Biochemist: The binder covers a patch of strands and flanking loops on ribosomal protein L35Ae from Ascomycota.

The target sequence is: MGSEKAGSGHRLYVKGRHLCHQRGKRTSNPNTSLIKIEGVDDPTAASFYFGKKVAFVYRGKKEIRGTKIRVIWGKVTRSHGNSGVVRAQFRHNLPAKSFGAMVRIMLYPSSI

The starting minibinder is: HESPEERRRRNLRRAEMAVRFGMMIMREYGGDKQETKDFIRLIILELAENEEQKEAILEILEQQ

Modelled complex:
């Protein structure tokens, strides 16, 4: 399944994959994750995504506030390495079960 | 340094994002109209910076 393009003419998000959490040593920022963004293979291309919101969407087991669907929000902060991987800081740690799982990098709205 | 005009535009864009994102996700997961409305409201509750912004965004959505 490719990118969503239902009639609006604007792509809402780009797909990415949650690789791992950053740092194993006494982390000062435990909610930072490494994300591989689809189609991004170098730091220059990755820089386009700085400041953009990232969503991890999953289905929980219990209905909360009328739905079982949950979102953990984060933000792309910087590049990591030279292969186009980025760092994203999430509001809550992504669960370990989410390694390899798809995340969505929102194209709108961008932050400063 | 955000002007009132810039704040209003940001609120509108957040409302638009919440609606479009919520509808796309619920279509993928097979949610009905009510679950979709609930999910969109949940997104707004998570993203709003304060109660004033929450009310402003929800008011925009009520005009649907």
């Amino acid at each position: 399944m490719g990118s969503e393009k239902a009639g609006s003419g604007h792509r809402l998000y780009v797909k990415g994959r949650h690789l791992c959490h950053q740092r194993g040593k006494r982390t000062s920022n435990p909610n930072t994750s490494l994300i591989k963004i689809e189609g991004v293979d170098d730091p220059t291309a990755a820089s386009f995504y700085f400041g953009k919101k990232v969503a991890f969407v999953y289905r929980g087991k219990k209905e909360i506030r009328g739905t079982k669907i949950r979102v953990i929000w984060g933000k792309v902060t910087r590049s990591h390495g030279n292969s186009g991987v980025v760092r994203a800081q999430f509001r809550h740690n992504l669960p370990a079960k989410s390694f390899g799982a798809m995340v969505r990098i929102m194209l709108y709205p961008s932050s400063i | 340094h955000e002007s009132p005009e810039e704040r209003r535009r940001r609120n509108l864009r957040r409302a638009e994002m919440a609606v479009r994102f919520g509808m796309m996700i619920m279509r993928e997961y097979g949610g009905d109209k009510q679950e979709t409305k609930d999910f969109i409201r949940l997104i707004i509750l998570e993203l709003a910076e304060n109660e004033e912004q929450k009310e402003a965004i929800l008011e925009i959505l009520e005009q649907q």

How does it sit there?

Structural biologist: Two helices lie across aromatic, aliphatic and basic side chains. All structures and binding outcomes here are computed, and none is measured. Each mutant carries one swap in the binder and is compared with the working design, the best so far.

Biochemist: Binder E46, in the second helix, makes a backbone hydrogen bond with target R91. Does E46V bring stronger binding?

Structural biologist: No, predicted binding weakens. Valine rests on target W73 but loses the R91 bond, apparently a poor trade in this setting.

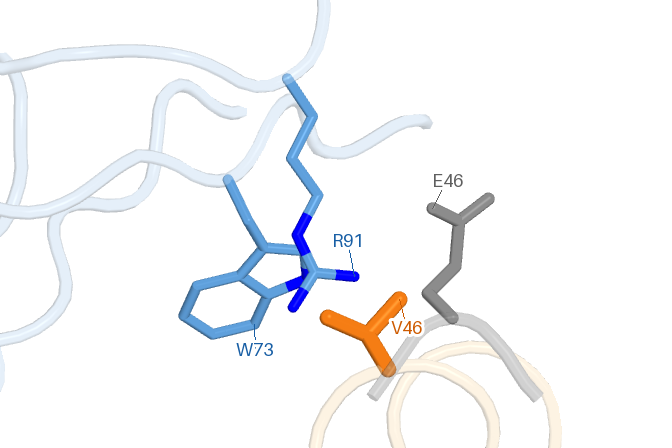
E46V near target W73 and R91, with the old side chain gray, the new one orange and target residues blue. Dashes in these pictures mark polar contacts in a single prediction; a bond that most other predictions lack is treated as absent in the text.

Biochemist: Binder D38 lies against target loop residue G66. Is D38E an improvement or a regression?

Structural biologist: Neither; the prediction is on par. Glutamate still meets G66, so the extra length seems to matter little.

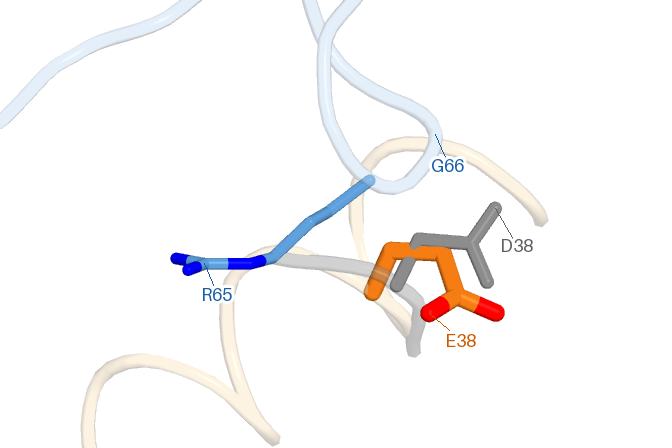
D38E beside target R65 and G66.

Biochemist: In the first helix, binder M17 nestles against target M106, Y108 and P109. Is M17K tolerated?

Structural biologist: No, predicted affinity falls sharply, and the binder cannot be placed reliably. Burying a charge in that hydrophobic patch is probably costly.

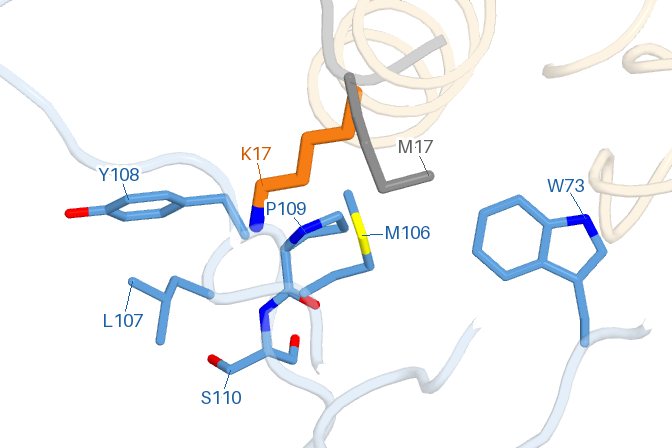
M17K, laid onto the earlier design's pose, near target M106, Y108 and P109.

Biochemist: Binder F21 spans target L12, A55, V57, W73, R104 and M106. Explain what F21V does.

Structural biologist: It impairs predicted binding and leaves the pose uncertain. Valine is presumably too small to cover what the ring does.

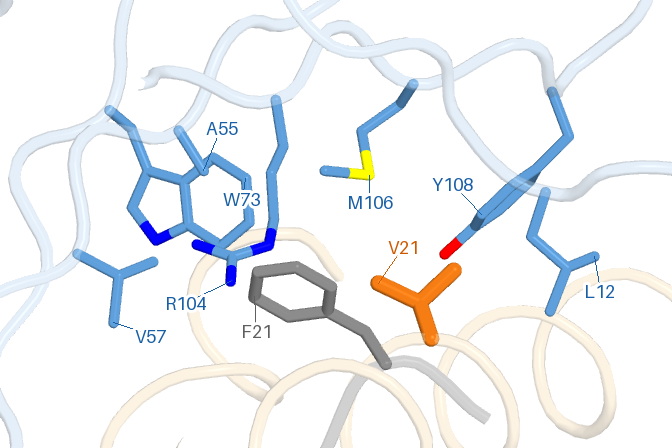
F21V among target L12, A55, V57, W73, R104 and M106.

Biochemist: Binder L47 leans on target W73. Should we consider L47K a downgrade?

Structural biologist: Yes, a large predicted downgrade, with no dependable pose. Lysine likely covers the ring less well while bringing positive charge near target K53 and R91.

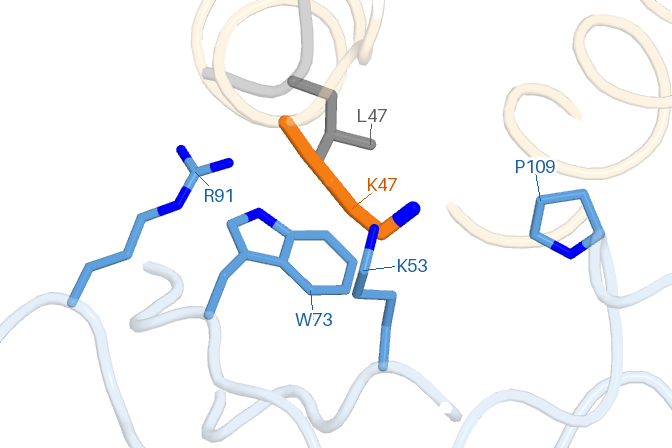
L47K near target K53, W73 and R91.

Biochemist: Back to binder E46 and its backbone bond with target R91. Does E46H favour or disfavour binding?

Structural biologist: Neither, in the prediction. Histidine lies against target W73 and R91, which may offset the lost bond.

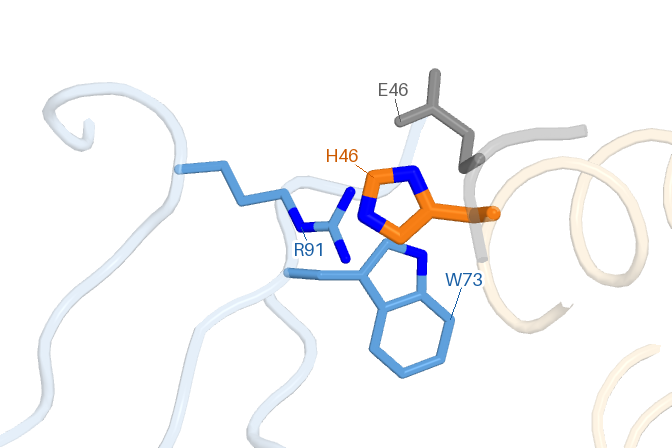
E46H beside target W73 and R91.

Biochemist: Binder E35 touches target T67 and hydrogen-bonds to it. Does E35T strengthen binding?

Structural biologist: No, modelled binding is far weaker, and no clear pose emerges. Threonine probably cannot reach that loop.

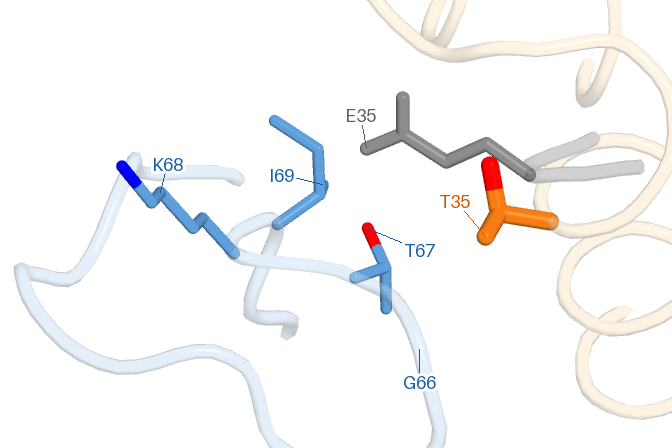
E35T by the target loop around T67.

Biochemist: Binder I43 only grazes target W73. Is I43N a step forward or back?

Structural biologist: Forward, by prediction, so it enters the working design. Asparagine hydrogen-bonds to the backbone of target I69 and V71, contacts R70 and V71, and makes a backbone bond with W73. Its amide seems to satisfy an exposed strand edge, which isoleucine's side chain cannot.

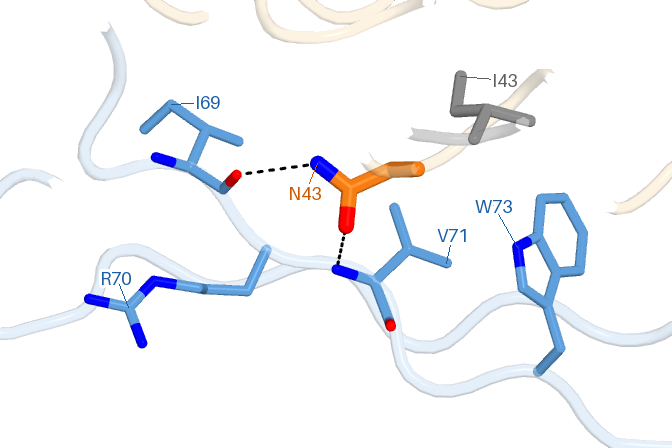
I43N along target I69, R70, V71 and W73.

Biochemist: Binder E46 now touches target W73 and forms a salt bridge with R91. Is E46Q tolerated?

Structural biologist: Yes, with predicted affinity essentially unchanged. Glutamine keeps the W73 contact and hydrogen-bonds to R91, suggesting that the charge is dispensable.

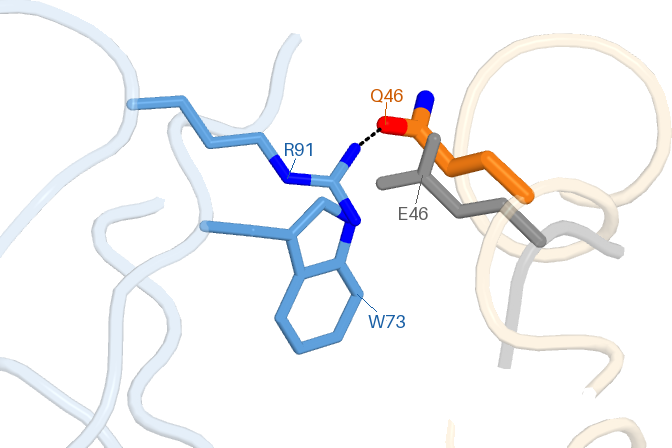
E46Q beside target W73 and R91.

Biochemist: With binder E46 still meeting target W73 and R91, what does E46V do alongside N43?

Structural biologist: It enhances predicted binding and is carried forward. Valine contacts target W73 and K53, with a backbone hydrogen bond to K53. Binder N43 gains contact with W73 while releasing I69 and R70. This swap hurt alongside I43, so asparagine may seat the helix in a way that suits valine.

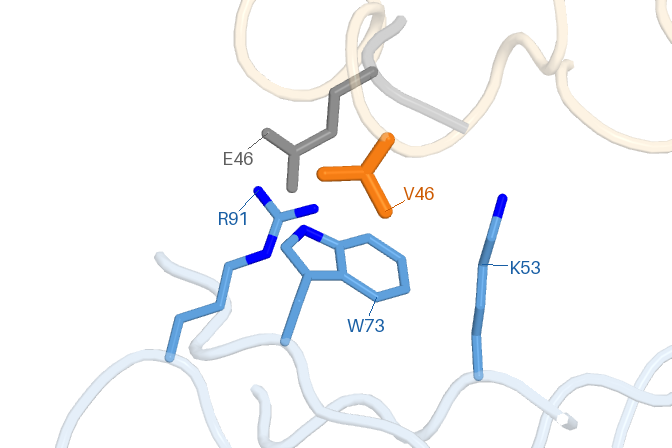
E46V near target K53, W73 and R91.

Biochemist: Binder E35 retains its hydrogen bond to target T67. Is E35D a downgrade?

Structural biologist: Yes, a severe one in the prediction. Aspartate loses T67 and merely brushes target G66. The charge is the same, so, as with threonine, reach looks decisive.

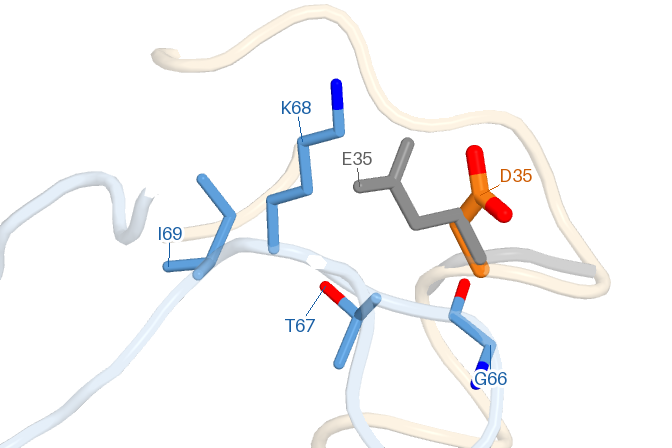
E35D by target G66, T67, K68 and I69.

Biochemist: Binder N43 currently touches and hydrogen-bonds to target W73. Comment on whether N43V favours binding.

Structural biologist: It strongly disfavours predicted binding, leaving the placement unresolved. Like isoleucine, valine has no polar side chain to offer the strand, which is the likely problem.

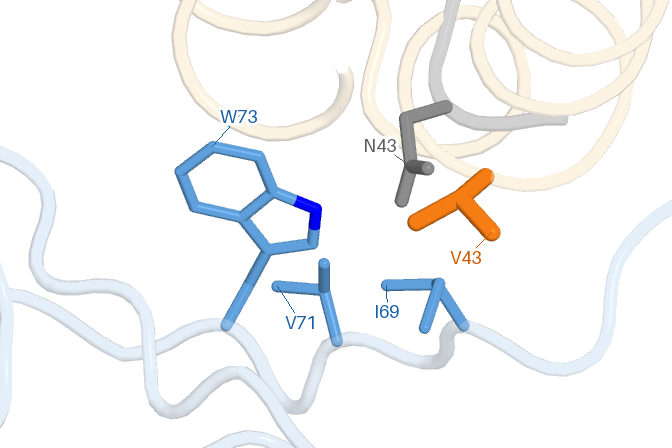
N43V near target I69, V71 and W73.

Biochemist: Binder D38 sits against target R65 and G66. Does D38N give stronger binding?

Structural biologist: No, predicted binding matches the working design. Asparagine keeps only G66. With glutamate also making no difference earlier, neither charge nor exact length seems important here.

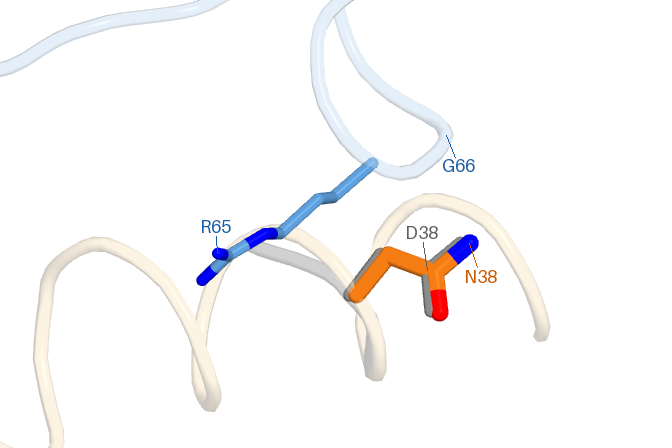
D38N beside target R65 and G66.

Biochemist: Binder E49, in a loop, rests on target P109. Is E49N an improvement or a regression?

Structural biologist: Neither; it is computed to be on par, so E49 stays. Asparagine hydrogen-bonds to target K53 and the S110 backbone, but those exposed bonds may simply replace ones to water.

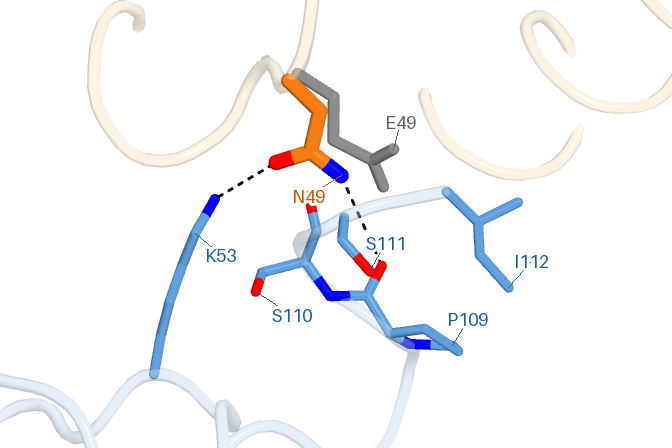
E49N near target K53, P109 and S110.

Biochemist: Binder R14, in the first helix, also touches target P109. Is R14N tolerated?

Structural biologist: Yes, and predicted affinity even improves, so the working design takes it. Asparagine keeps P109 and hydrogen-bonds to the target S110 backbone, while binder R10 gains contact with target S111. The new bond probably helps, as may removing a positive charge that initially lay near target K53.

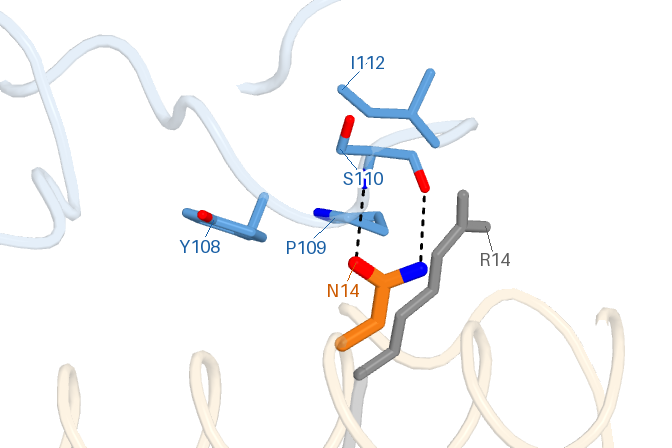
R14N beside target Y108, P109 and S110.

Biochemist: Binder M17 now contacts target L12 and Y108. Explain the effect of M17I.

Structural biologist: It impairs modelled binding. Isoleucine keeps Y108 but loses L12, and binder N14 loses its bond to target S110. Hydrophobicity alone seems insufficient; methionine's long, flexible chain probably fits better.

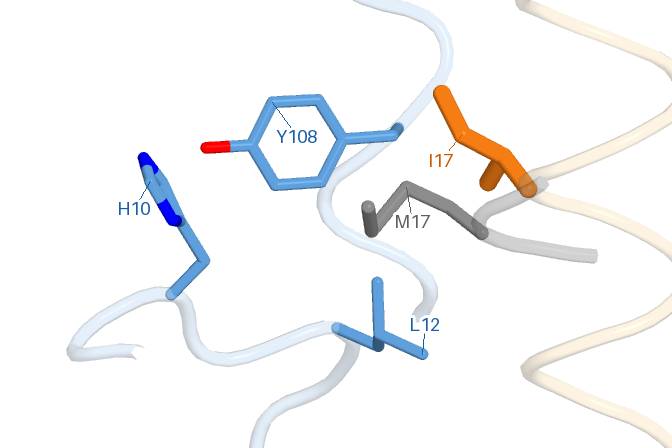
M17I near target H10, L12 and Y108.

Biochemist: Binder N14 has its contact with target P109 and its bond to the S110 backbone. Would N14D be a downgrade?

Structural biologist: Yes, a steep predicted drop. Aspartate keeps P109 but loses the bond, plausibly because it cannot donate one. Arginine lacked that bond too, so the negative charge may carry its own penalty.

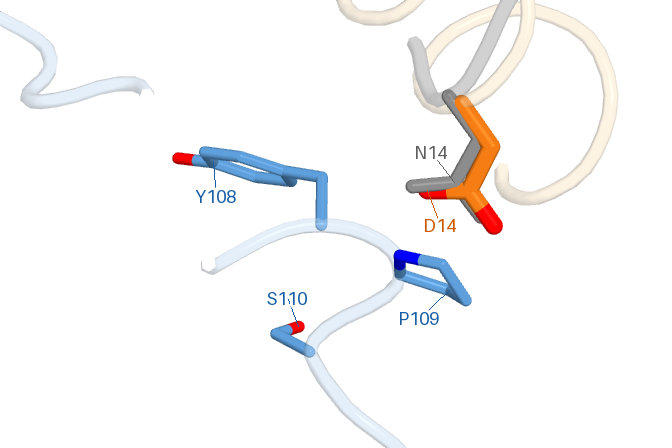
N14D beside target Y108, P109 and S110.

Biochemist: Which design comes out best overall?

Structural biologist: The one carrying R14N, I43N and E46V. It is predicted to bind far better than the start, with a confidently modelled interface.

Its sequence is: HESPEERRRRNLRNAEMAVRFGMMIMREYGGDKQETKDFIRLNILVLAENEEQKEAILEILEQQ

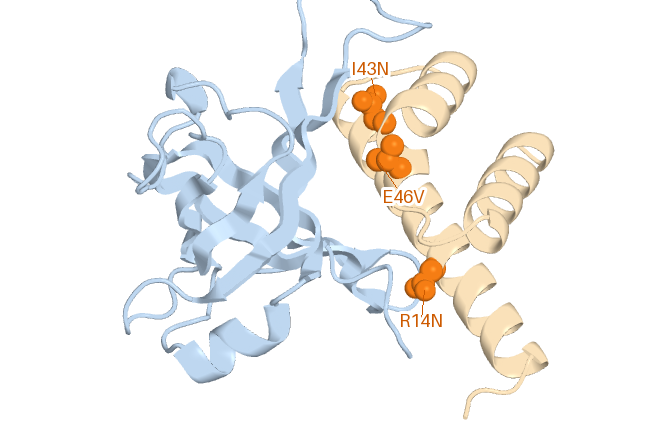
The final complex, with the target pale blue, the binder pale orange and side chains that differ from the start as orange spheres.

Biochemist: So what does this target want from a binder?

Structural biologist: The predictions favour a hydrophobic centre with well-placed polar anchors. In the first helix, that means flexible M17 against target L12 and Y108, and bulky F21 against target Y13, R104 and M106. In the second, L47 covers target W73, joined by V46, which helps only with N43 present.

The anchors are binder N43 at the backbone of target I69 and V71, N14 at the backbone of target S110, and E35, long enough to reach target T67. Binder positions 38 and 49 accept the polar alternatives tried. The predictions argue against lysine at binder position 17 or 47, isoleucine at 17, valine at 21, shorter side chains at 35, branched hydrocarbon at 43 and aspartate at 14.